# Shaping a minibinder against glutaredoxin 3

An arginine on a loop of glutaredoxin 3, from Pseudomonadota, was the landmark of this site, with a lysine, a second arginine and a hydrophobic patch nearby. Our binder was a helical protein of 93 residues. Every structure and outcome here came from computation, and none was checked at the bench.

Target: MPMIEIFSGPNCGYCARAKTLLSERNLAYSDLDISHDENRRELLKRLPRSKTIPQIFIDGEHIGGCEDLEILDQKGELKRLMDPGAQV

Starting binder: GGLTPEEALEEMERNGISAREAVRILDKYGDEIFDIVDLLKAGKYKEAQALAAALKLSRSEQIVVDRMVEAVYEDPLAFIYYRNYFEEAARNQ

Predicted starting complex, target first:
Amino acid sequence: MPMIEIFSGPNCGYCARAKTLLSERNLAYSDLDISHDENRRELLKRLPRSKTIPQIFIDGEHIGGCEDLEILDQKGELKRLMDPGAQV
Amino acid sequence: GGLTPEEALEEMERNGISAREAVRILDKYGDEIFDIVDLLKAGKYKEAQALAAALKLSRSEQIVVDRMVEAVYEDPLAFIYYRNYFEEAARNQ
Repeated sequence: MPMIEIFSGPNCGYCARAKTLLSERNLAYSDLDISHDENRRELLKRLPRSKTIPQIFIDGEHIGGCEDLEILDQKGELKRLMDPGAQV
Repeated sequence: GGLTPEEALEEMERNGISAREAVRILDKYGDEIFDIVDLLKAGKYKEAQALAAALKLSRSEQIVVDRMVEAVYEDPLAFIYYRNYFEEAARNQ
């Protein structure tokens, strides 16, 4: 299973959209709400000038936001993450 | 201390600036907002003023940028909080 991290926050429609997409694809993720100090500090460490949420990482690689995740999905890349070798 | 994202949007709207216009301005000047804040935190006030002046901001742009510079100076994540709130408000019109 890939390690998926979403930096999110309250009142974030794009965050909800990204999470729904991952859930629909049966991809587990860590929801890193930036209202919590630990997650806030981690986001600033990785993206010091972040201007938007969500910010999505897959296996430590920065994917971008909701639209970027949707593009990966449209290309079949999220389905590929569910390969047998990745899950078990 | 400082304004909540809701209070900041109310200020924008009182000045005739819609949530959508505020987001557009933030997207256009985001890097410069962080540059101005960095200069202010370094005590380089003349340089910050010169950078802001070089942008030749309209009245609406000046209001948004000034508010965001103040907010980001106190909290770098304020940019995200304000932009997210404004964008959600624009979508829910």

The binder's helix 2 met target Arg49 and Lys51, while helix 5 ran from target Arg40 and Leu44, past Ile53, to Tyr14. Each step made a few swaps in the incumbent, the best design so far, and was compared with it.

## D35W, E88L and R91Y

With D35W, E88L and R91Y, the binder was predicted to bind far worse, and no reliable complex emerged. Binder Asp35 had formed a salt bridge with target Arg49, which tryptophan cannot do. Glu88 had hydrogen-bonded to target Gly13's backbone, while Arg91 only grazed Tyr14.

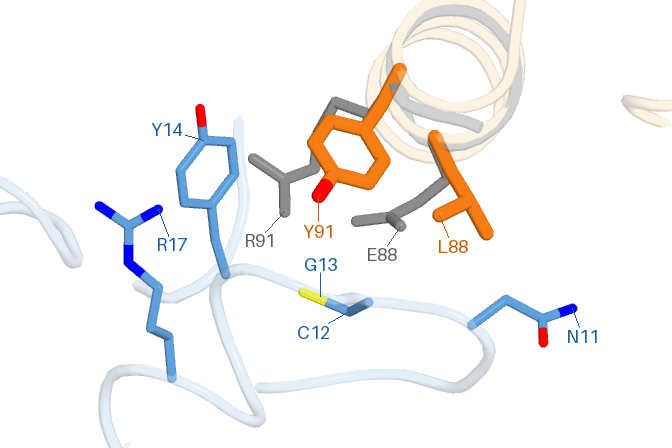
E88L and R91Y are overlaid on the earlier pose near target Gly13 and Tyr14, with old side chains gray, new ones orange and target residues blue. Only one of the repeated predictions is pictured each time, with dashes for its possible hydrogen bonds; the text follows the consensus of the predictions, so the two can differ.

## G30Q, N84Y and R91W

G30Q, N84Y and R91W also made predicted binding much worse, leaving the placement uncertain. Binder Gly30 and Arg91 had been marginal contacts, but Asn84 had hydrogen-bonded to the backbone of target Pro10 and Asn11, where tyrosine may have been too bulky.

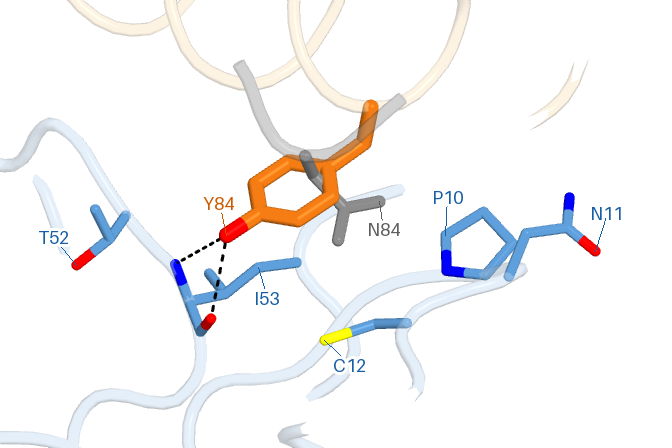
N84Y is shown with target Pro10, Asn11 and Ile53.

## D31W, D35Y and F79M

Next, D31W, D35Y and F79M were predicted to bind far worse, without a dependable pose. The binder's aspartates had paired with target Lys51 and Arg49, and Phe79 had rested against Lys51. Removing two complementary charges was a plausible cause.

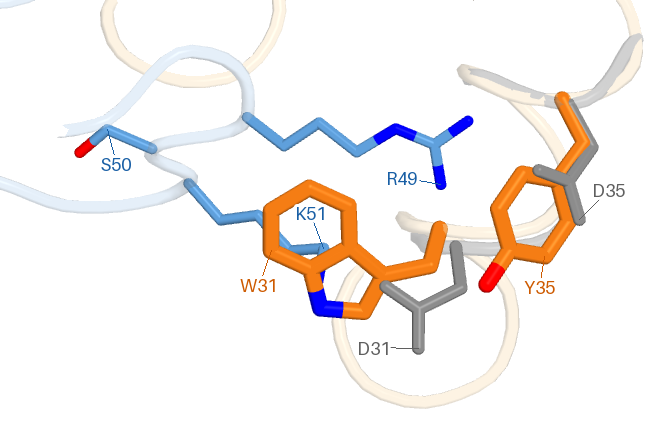
D31W and D35Y are overlaid on the earlier pose beside target Arg49 and Lys51.

## F34Y and F79Y

F34Y and F79Y left predicted binding about the same. Both binder rings still lay against target Lys51, and Tyr34 kept its Arg49 contact. Its new hydrogen bond to target Ser50's backbone was perhaps offset by binder Asn84 losing one to Pro10. The starting design remained the incumbent.

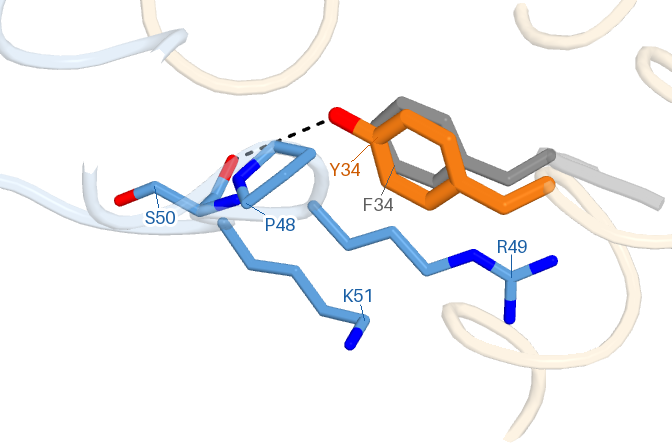
F34Y is shown with target Arg49, Ser50 and Lys51.

## E13Q and Y81D

The variant with E13Q and Y81D was predicted to bind better and became the incumbent. Binder position 81 traded packing against target Ile34 for a salt bridge with Arg40, the likelier explanation, since position 13 had no lasting contact either way. Binder Asp31 and Leu77 gained backbone hydrogen bonds to target Arg49 and Arg40, respectively. Leu77 also reached Leu43, while Asn84 lost its bond to Asn11.

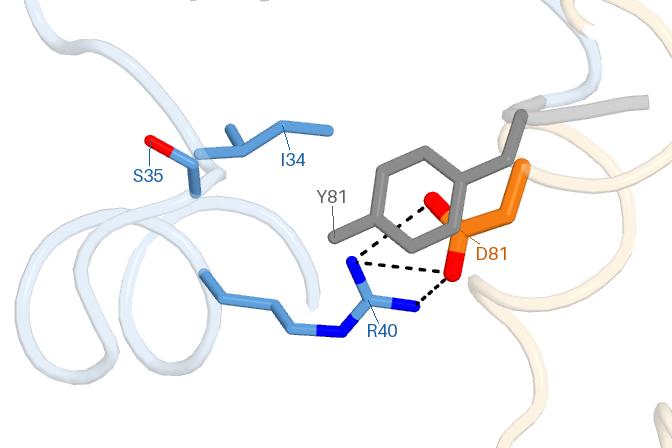
Y81D is shown with target Ile34 and Arg40.

## F79E and D81Y

Predicted binding was worse with F79E and D81Y. Binder Glu79 touched target Lys51 without forming a salt bridge, and Tyr81 returned to Ile34, abandoning the charge pair with Arg40. Both recently gained backbone bonds disappeared, although binder Arg83 found one to target Lys51.

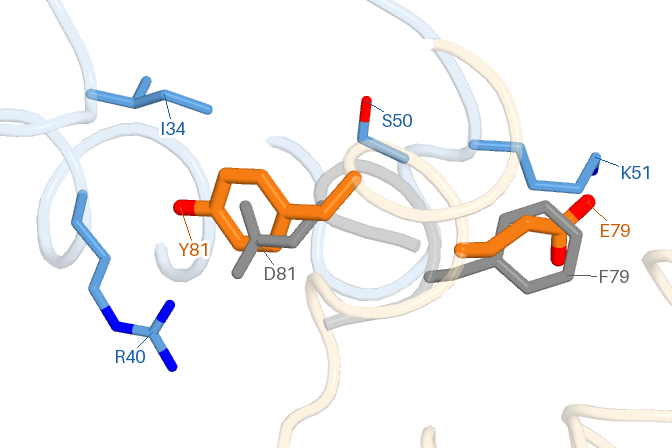
D81Y and F79E are shown with target Ile34, Arg40 and Lys51.

## L77H, I80V and N84W

Together, L77H, I80V and N84W were predicted to bind much worse. Binder His77 lost leucine's contact with target Leu43 and its backbone bond to Arg40, while Val80 no longer reached Thr52 or Ile53. Trp84 settled against target Pro10 and Ile53, apparently too little to repay the thinner packing.

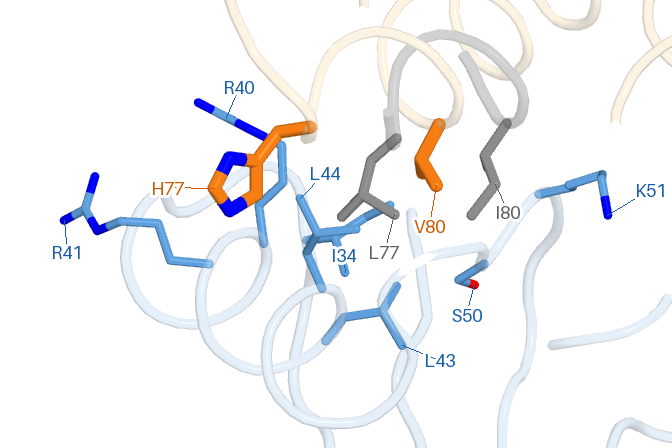
I80V and L77H are shown with target Arg40, Leu43, Leu44 and Lys51.

## N15Q, N84T and E88Q

N15Q, N84T and E88Q produced a new incumbent, predicted to bind better. Binder position 15 had no steady contact before or after. Thr84 brushed target Ile53, as asparagine had, and both it and Gln88 now grazed Asn11. Such faint contacts did not explain the gain.

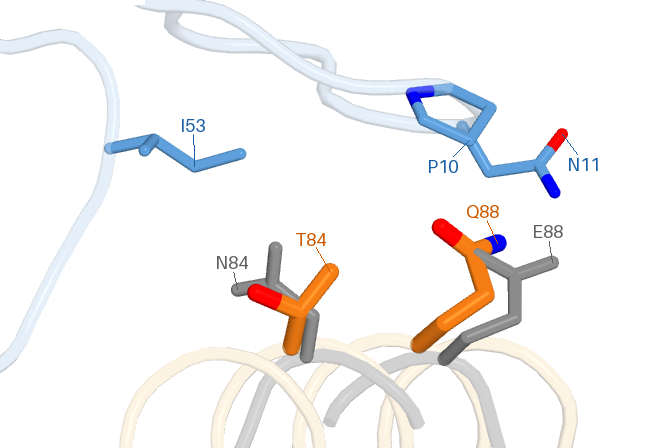
N84T and E88Q are shown with target Pro10, Asn11 and Ile53.

## F79L and D81Y

Combining F79L with D81Y was predicted to make binding far worse. Binder Leu79 still touched target Lys51, and Tyr81 packed against Ile34 and hydrogen-bonded to Arg40. But the salt bridge and Leu77's backbone bond to that arginine were gone, suggesting that a neutral partner was a poor substitute.

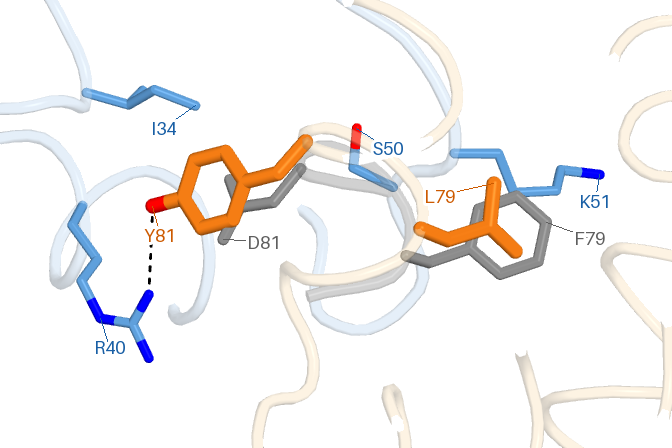
D81Y and F79L are shown with target Ile34, Arg40 and Lys51.

## F34S, A78L and R91K

For F34S, A78L and R91K, predicted binding was much worse. Binder Ser34 hydrogen-bonded to target Lys51 but no longer packed against it, and Asp31 lost its salt bridge there. The ring may have held the lysine's long chain in place. Binder positions 78 and 91 made little contact before or after.

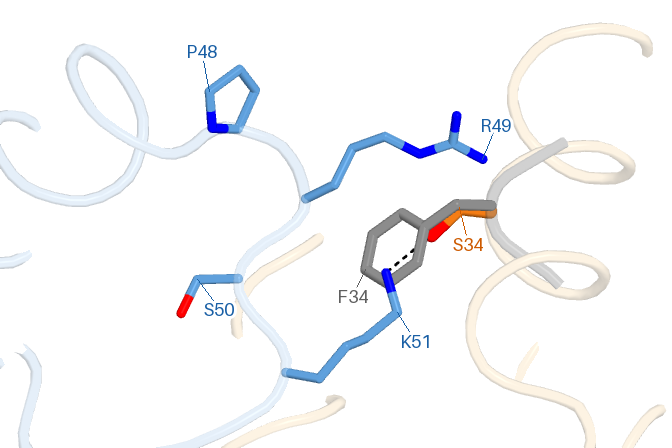
F34S is shown with target Arg49 and Lys51.

## D35R, D38E and I80K

D35R, D38E and I80K were predicted to bind far worse and yielded no convincing arrangement. Both binder aspartates had paired with target Arg49, which Arg35 would probably repel. Lys80 put a charge where isoleucine had nestled against target Ser50 through Ile53.

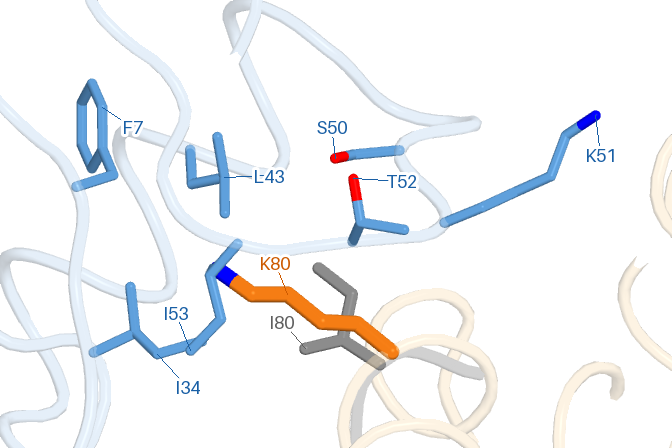
I80K is overlaid on the earlier pose beside target Ser50 through Ile53.

## D31T, F34A and F79W

A design carrying D31T, F34A and F79W was predicted to bind far worse, with no trustworthy pose. All three original binder residues had contacted target Lys51, so its charge partner and both neighboring rings changed at once.

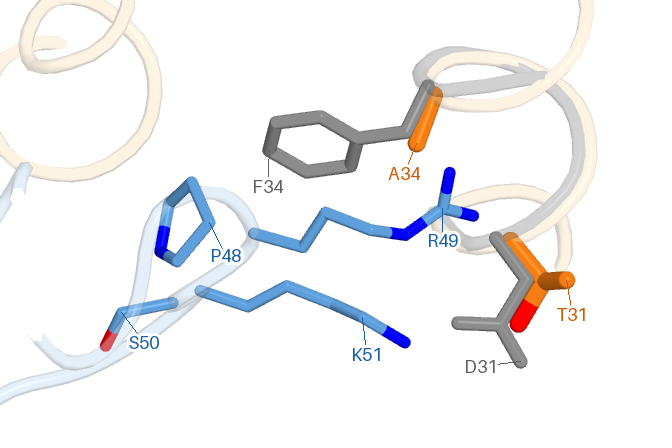
F34A and D31T are overlaid on the earlier pose beside target Arg49 and Lys51.

## D31G, L77E and A78S

Predicted binding fell sharply with D31G, L77E and A78S, and the complex was uncertain. Binder Gly31 could not pair with target Lys51, and Glu77 introduced charge where leucine had met Leu43 and Leu44. Ala78 had only skimmed target Arg40.

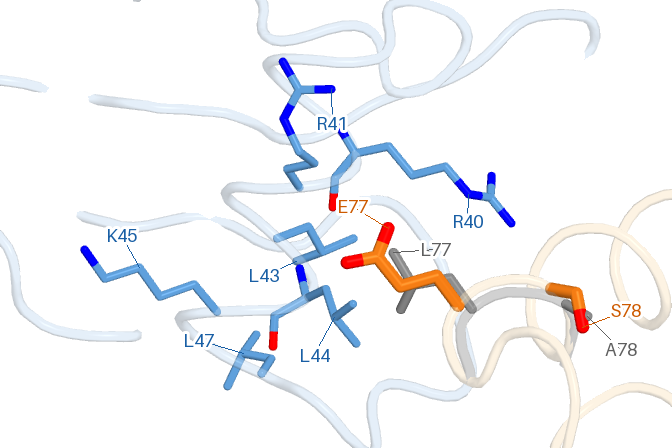
L77E and A78S are overlaid on the earlier pose near target Arg40, Leu43 and Leu44.

## F34A and D75E

F34A and D75E, too, were predicted to bind much worse. Binder Glu75 preserved the salt bridge with target Arg40, whereas Ala34 kept Arg49 but lost Lys51, pointing toward the missing ring. The backbone bonds from binder Asp31 and Leu77 also vanished, despite new packing at target Asn11 and Cys12.

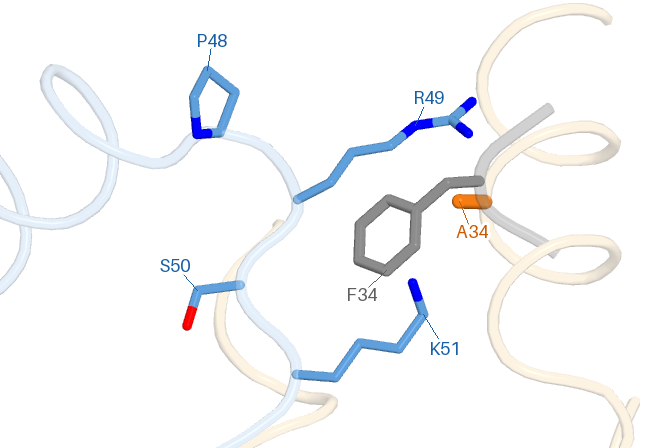
F34A is shown with target Arg49 and Lys51.

## D31H, F34A and F79H

With D31H, F34A and F79H came far worse predicted binding and no settled placement. The binder's histidines probably replaced neither the negative charge nor the nonpolar surface that had surrounded target Lys51.

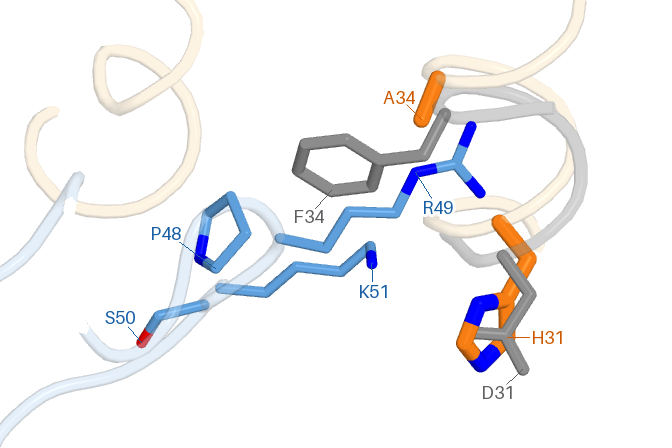
F34A and D31H are shown with target Arg49 and Lys51.

## I80V, R83H and T84N

I80V, R83H and T84N were predicted to bind better, and this variant took over as incumbent. Binder Val80 here kept all of isoleucine's contacts, so valine's earlier shortfall seemed to depend on context. His83 touched target Thr52, as arginine had. The restored Asn84 hydrogen-bonded to target Pro10's backbone and packed against Ile53, a possible source of the gain, while Gln88 settled against Asn11.

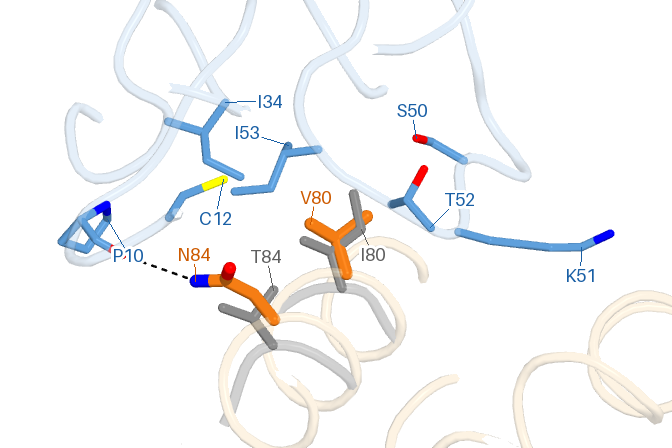
I80V and T84N are shown with target Pro10, Thr52 and Ile53.

## D38Q and D81Q

After D38Q and D81Q, the binder was predicted to bind far worse. Its Gln38 offered target Arg49 a hydrogen bond in place of a salt bridge, while Gln81 lost steady contact and Leu77's bond to Arg40 broke. Charge, beyond mere polarity, appeared to matter.

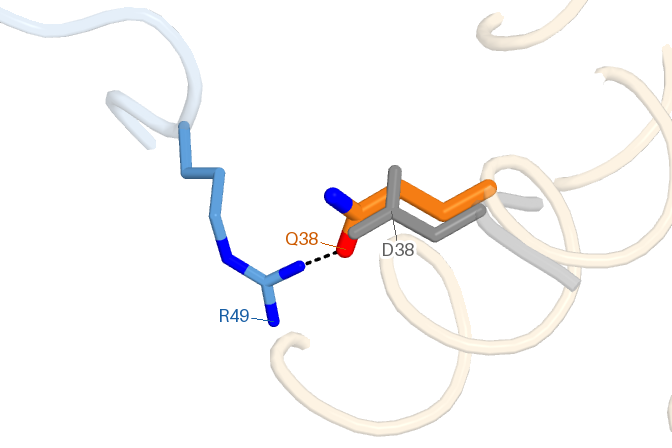
D38Q is shown with target Arg49.

## F34K, V80A and E87G

F34K, V80A and E87G were predicted to bind much worse, with no credible complex. Binder Lys34 put positive charge where a ring had met target Arg49 and Lys51. Ala80 offered less surface to Ser50 through Ile53, and Gly87 removed a side chain that had leaned on Tyr14.

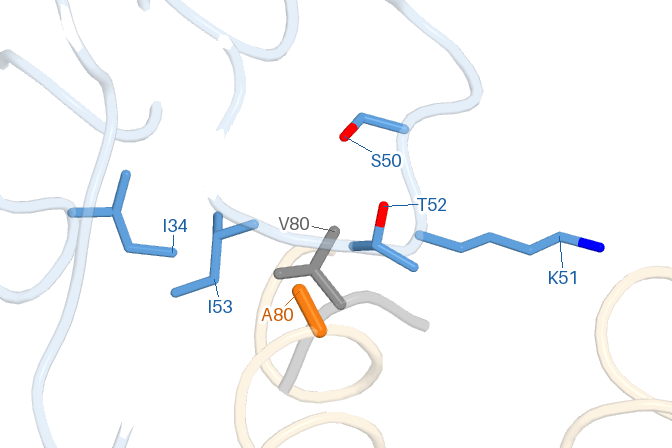
V80A is shown with target Ser50 through Ile53.

## What this target wants

The best design carried E13Q, N15Q, I80V, Y81D, R83H and E88Q. Its modelled interface was confident, and it was predicted to bind far better than the start.

Final binder: GGLTPEEALEEMQRQGISAREAVRILDKYGDEIFDIVDLLKAGKYKEAQALAAALKLSRSEQIVVDRMVEAVYEDPLAFVDYHNYFEQAARNQ

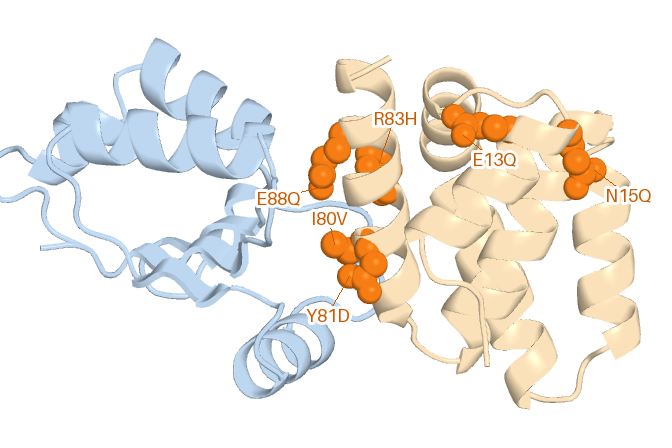
The final complex is shown with the target pale blue, the binder pale orange and the changed side chains as orange spheres.

Swaps always came in groups, so individual preferences remained inferences. The predictions favored acids facing the target's positive charges: binder Asp31 for Lys51, Asp35 and Asp38 for Arg49, and Asp75 and Asp81 for Arg40. They also favored aromatic rings at binder positions 34 and 79, flanking target Lys51.

Along helix 5, the preferred design placed Leu77 against target Leu43 and Leu44, a branched hydrophobic residue at 80 against Ser50 through Ile53, and a compact polar residue at 84 near Pro10. The models argued against neutralizing or reversing the acids, removing the ring at 34, putting charge at 77 or 80, and placing a bulky aromatic at 84.